The target, a bacterial DUF1902 domain-containing protein: MTITVGHERGNDYLVTTEDDRGGTTSHVVTVWPSDVERYAPGADPEELLQAAFEFLLAREPAQAILRRFELPTIERYFPEFPQAMAARFA

The starting design, a 64-residue minibinder: SREEREAMIKMGLAIAFNRVLKKYPSEEGKREVRELLRRKDAMTVEEVEAYVADYIARALARAQ

Predicted structure:
Amino acid sequence: MTITVGHERGNDYLVTTEDDRGGTTSHVVTVWPSDVERYAPGADPEELLQAAFEFLLAREPAQAILRRFELPTIERYFPEFPQAMAARFA
Amino acid sequence: SREEREAMIKMGLAIAFNRVLKKYPSEEGKREVRELLRRKDAMTVEEVEAYVADYIARALARAQ
Repeated sequence: MTITVGHERGNDYLVTTEDDRGGTTSHVVTVWPSDVERYAPGADPEELLQAAFEFLLAREPAQAILRRFELPTIERYFPEFPQAMAARFA
Repeated sequence: SREEREAMIKMGLAIAFNRVLKKYPSEEGKREVRELLRRKDAMTVEEVEAYVADYIARALARAQ
């Protein structure tokens, strides 16, 4: 599974996944500066998104993940998300 | 928006399916989750709810 993060515009980022069979998914994720401060202070938004999608793909197939969302939406499904990001960026 | 809320509900239902499939693995369940994931964006919320509920009921019945 390959995760690619690109900046699209403003606070929107494009996250693309590719599996070993060439299947791809694309996701537009909004990351506010306050999200970075909350989840991974000092990190770049792209670094945070890489970690966030590693977290999600360990738990769900790429095709189940919302195609457009704001980063904090992940907590609604996985309350452990903030702790996982804190551990990753500690 | 209504589309965003519906997408969130469908993702939650797909997660529920996968949790039951992890607890009670089966080839039928693996096939059915692939089909759900392929179709879910074109399905109504009610259709996804029915699909997932039917699977869970069958998986729990087999576990007894």

The site centres on a stretch of loop and helix running from R59 to R67 of the target, together with its nearby R76, Y77 and F78. Helix 1 of the binder meets this surface with M8, M11, I15 and N18. Helix 2 adds L37, K40 and D41, the last in a salt bridge with target R67.

All structures and outcomes here are computed predictions, not measurements. Each candidate is built on the best design so far, called the incumbent, and compared with it.

N18Y, when placed in the incumbent, shifts predicted binding very unfavorably. Binder N18 hydrogen-bonds to target E60, whereas the tyrosine candidate cannot be placed reliably on the target. A large, rigid ring may be unable to present its polar group where the small amide does.

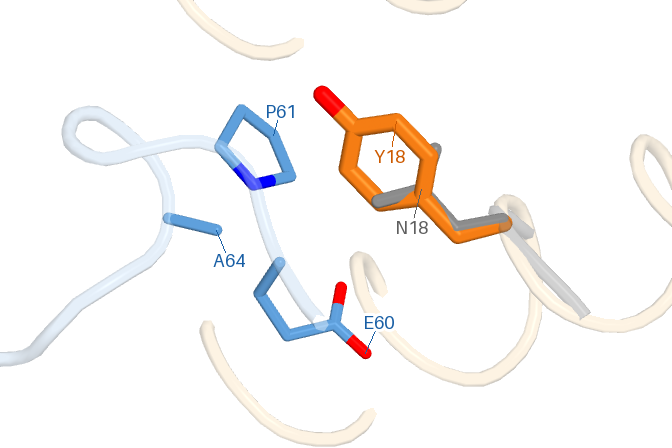
N18Y is overlaid on the earlier pose, with the old side chain in gray, the new one in orange and target E60, P61 and A64 in blue. Throughout, dashed lines are the polar contacts of just the one model drawn; the text goes by what most predictions agree on, which may be fewer bonds.

Here M8E is examined, and predicted binding is greatly diminished. Binder M8 rests against target L66 and R76 and has a backbone hydrogen bond with target Y77. Although glutamate could in principle pair with the arginine, no dependable pose emerges, suggesting that a charge cannot replace this nonpolar packing.

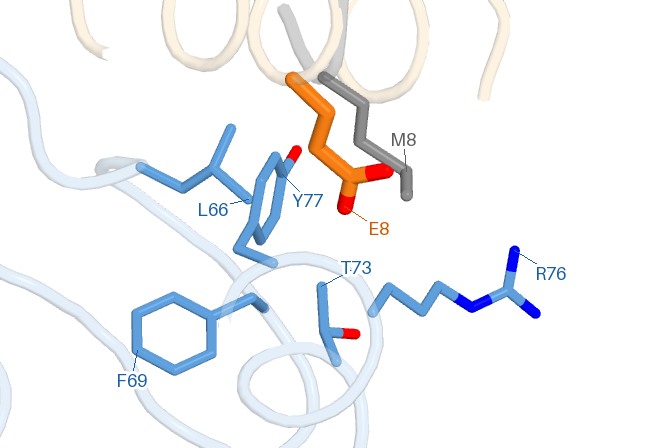
M8E is overlaid on the earlier pose beside target L66, F69, T73, R76 and Y77.

The prediction for K40H places it far below the incumbent. Binder K40 lies against target A64, and with histidine the arrangement of the complex becomes uncertain. A short ring perhaps lacks the reach and flexibility of lysine.

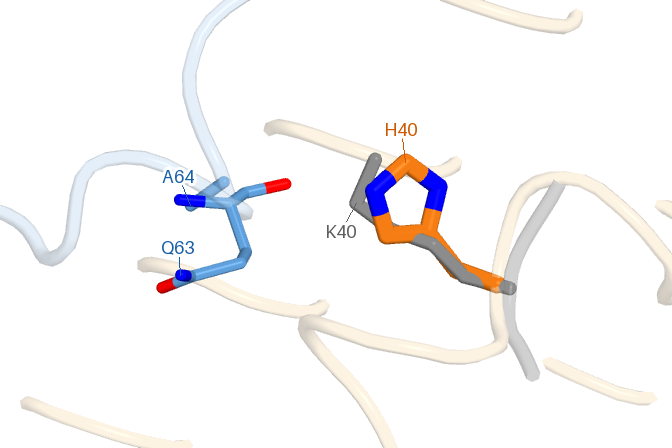
K40H is overlaid on the earlier pose near target Q63 and A64.

Candidate M8L has much lower predicted affinity than the incumbent. Leucine keeps the position hydrophobic, yet the binder no longer settles convincingly against target L66 and R76. Taken with M8E, this suggests that methionine's long, unbranched shape matters as well as its nonpolar character.

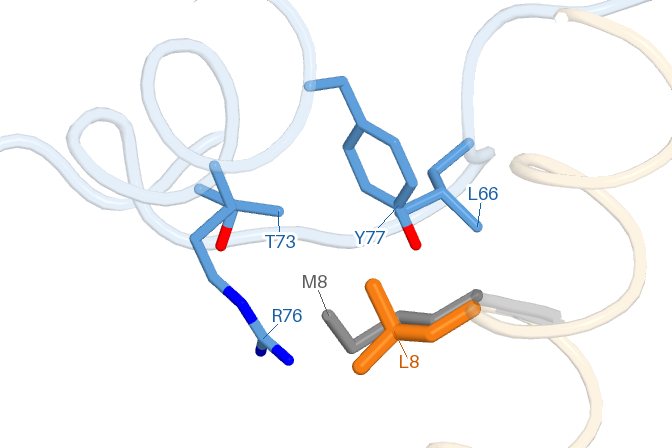
M8L is shown with target L66, T73, R76 and Y77.

A7Y appears highly detrimental to modelled binding. A7, on binder helix 1, only grazes target L66, and the tyrosine candidate has no trustworthy placement. A light contact need not mean that there is room for a larger residue.

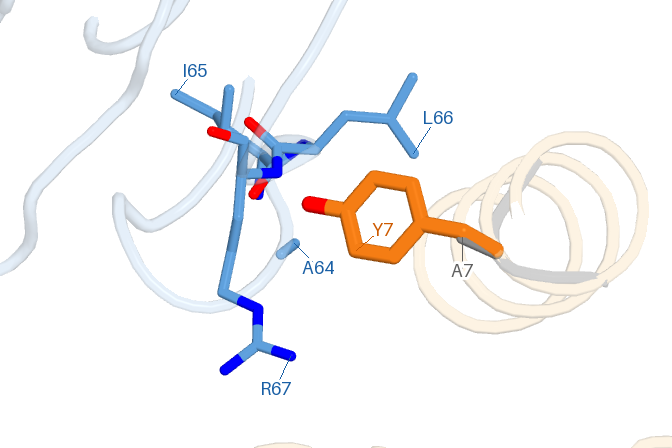
A7Y is overlaid on the earlier pose beside target A64, I65, L66 and R67.

Putting I15W into the incumbent shifts predicted binding sharply for the worse. Binder I15 nestles against target E60, Y77 and F78. Tryptophan leaves the docking in doubt, plausibly because its double ring does not fit the space that isoleucine fills.

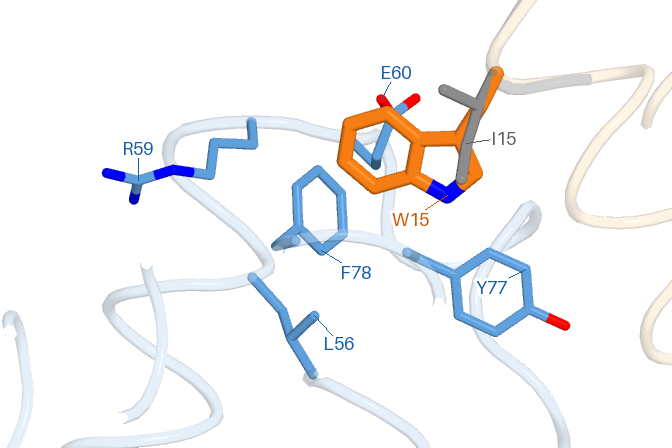
I15W is overlaid on the earlier pose among target L56, R59, E60, Y77 and F78.

Next comes M11L, which greatly weakens predicted binding. Binder M11 touches target A64, I65, L66 and Y77, spanning both parts of the site. Leucine gives no reliable complex, and its shorter, branched chain may be unable to follow the same surface.

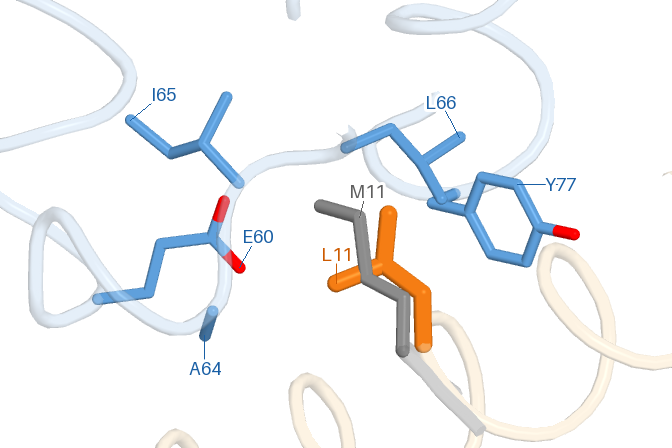
M11L is shown with target E60, A64, I65, L66 and Y77.

Modelling N18R against the target places it below the incumbent. The hydrogen bond to target E60 becomes a salt bridge, and the arginine also leans on target P61. These contacts look favorable and do not explain the decline. Since tyrosine also loses here, a compact polar residue may suit the position best.

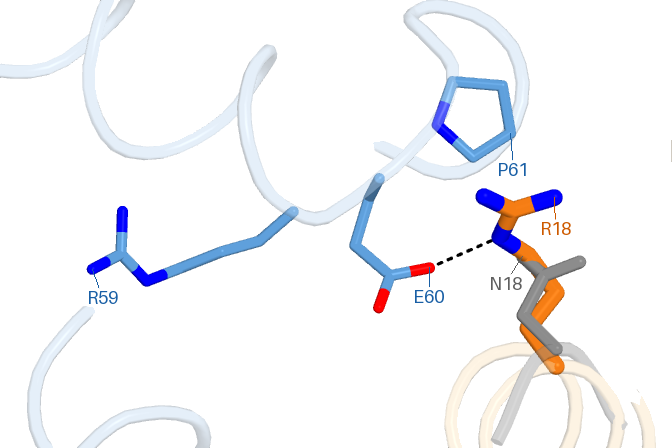
N18R is shown with target R59, E60 and P61.

For candidate L37V, expected affinity is far lower than the incumbent's. L37, on binder helix 2, covers target P61, Q63 and A64. Valine is one carbon smaller and probably falls short of that patch, though its pose is too uncertain to confirm this.

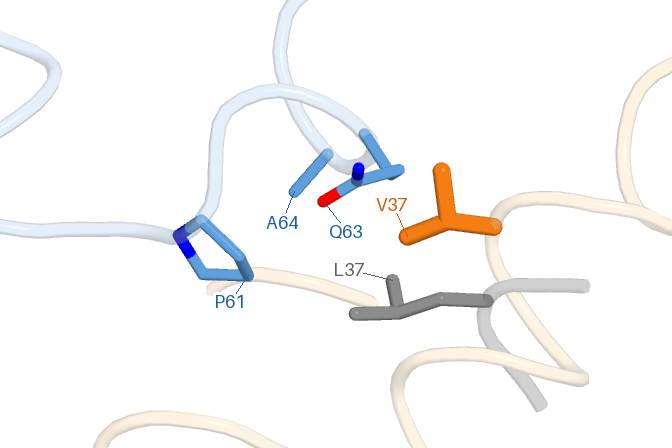
L37V is shown with target P61, Q63 and A64.

I15H looks very harmful to predicted binding. Isoleucine's packing against target E60, Y77 and F78 gives way to a poorly defined complex. Histidine and tryptophan differ in size but are both flat rings, which suggests a preference for an aliphatic side chain.

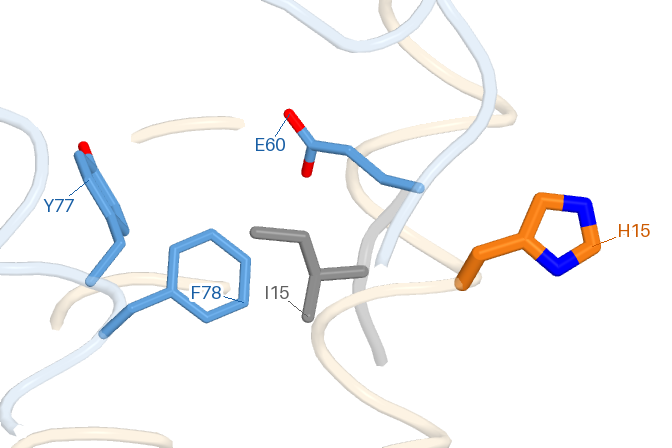
I15H is shown with target E60, Y77 and F78.

A14F, introduced into the incumbent, moves predicted binding steeply downward. A14, on binder helix 1, just brushes target A64, and phenylalanine yields no credible pose. As at binder position 7, alanine's small size may be what lets the helix approach.

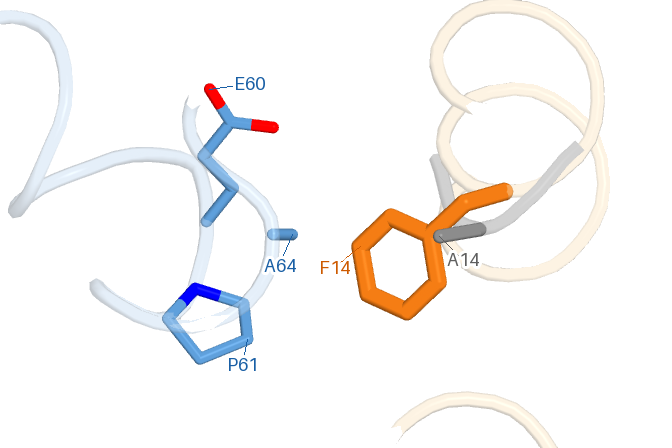
A14F is shown with target E60, P61 and A64.

When K22D is examined, predicted binding is much diminished. K22, on binder helix 1, has only a glancing contact with target R59. Aspartate might seem the better partner for an arginine, but the candidate cannot be docked with any certainty. So slight a contact does not explain so large a loss.

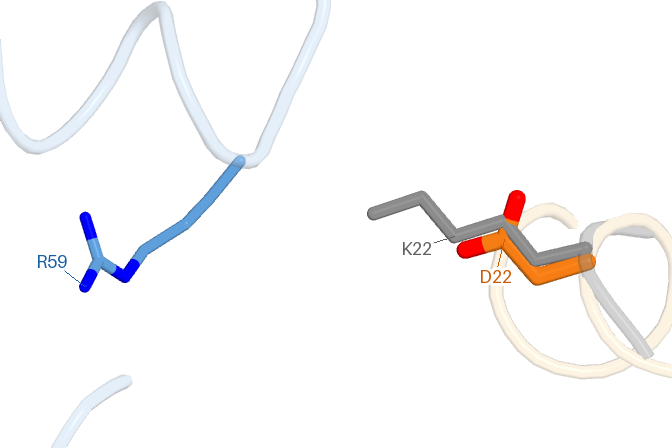
K22D is overlaid on the earlier pose next to target R59.

The prediction for L36F places it above the incumbent. Neither leucine nor phenylalanine at this helix 2 position touches the target consistently, and binder M11 and K40 both lose their packing against target A64. The contacts thus leave the gain unexplained, although altered packing within the binder is one possibility. L36F is carried forward in the new incumbent.

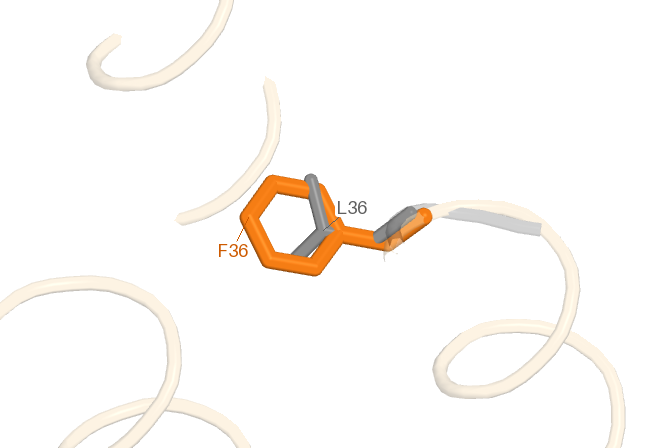
L36F is shown with no target residue close enough to be drawn.

Candidate M8R has far lower predicted affinity than the new incumbent. Methionine's contacts with target L66, R76 and Y77 give way to an unresolved pose. Arginine is long and flexible, but it would bring a positive charge near target R76. Alongside M8E and M8L, this points to a need for a side chain that is both unbranched and nonpolar.

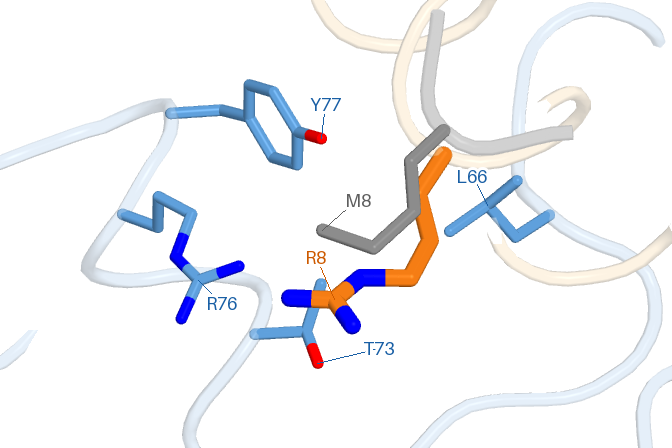
M8R is shown with target L66, T73, R76 and Y77.

A57R appears inconsequential for predicted binding. The position lies on binder helix 3, where neither alanine nor arginine keeps up any contact with the target, which fits the neutral result. The substitution is not retained.

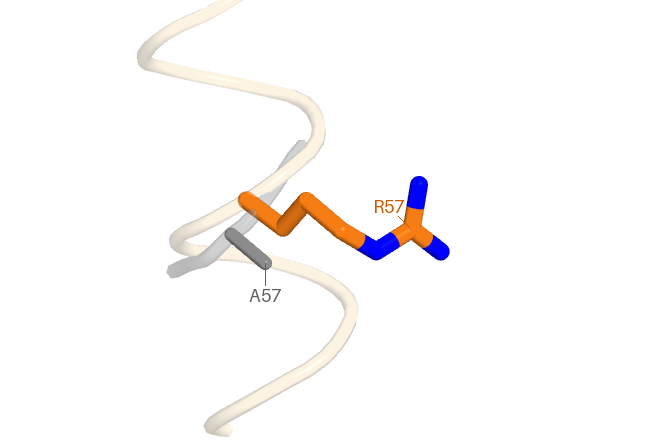
A57R is shown with no target residue near enough to be drawn.

V33F, when placed in the incumbent, shifts predicted binding very favorably. V33, on binder helix 2, has no lasting contact with the target, whereas phenylalanine reaches target P61. Aromatic rings pack well against proline, so the gain plausibly comes from extending the patch that binder L37 already covers. V33F is kept.

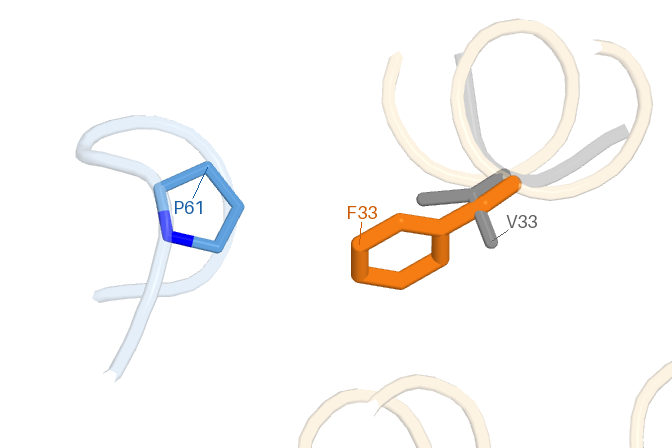
V33F is shown with target P61.

The best design overall is V33F+L36F, predicted with a confident interface to bind far better than the start: SREEREAMIKMGLAIAFNRVLKKYPSEEGKREFREFLRRKDAMTVEEVEAYVADYIARALARAQ

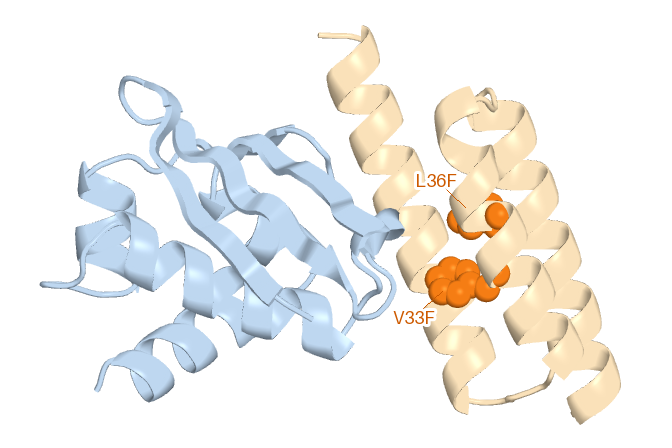
The final complex shows the target in pale blue and the binder in pale orange, with the V33F+L36F side chains as orange spheres.

For this target, the predictions favor a closely fitted nonpolar face on binder helix 1. That means flexible methionines at 8 and 11 against target L66 and Y77, isoleucine at 15 against target Y77 and F78, and small alanines at 7 and 14. At the polar edge they favor binder N18 and K22, which in the final model both hydrogen-bond to the backbone of target R59, while N18 also bonds to target E60.

On binder helix 2, they favor phenylalanine at 33 against target P61, leucine at 37 across target P61, Q63 and A64, and phenylalanine at 36, which seems to help indirectly. Lysine is preferred to histidine at 40, and it ends up hydrogen-bonded to the backbone of target Q63 despite the like charge of target R67 nearby.

The changes to avoid, by these predictions, are rings at binder positions 7, 14, 15 and 18, arginine at 18, charge at 8, an acid at 22, and shorter branched residues at 8, 11 or 37. The modelled gains come from leaving the central contact residues as they are and adding aromatic side chains on helix 2, at the margin of the interface.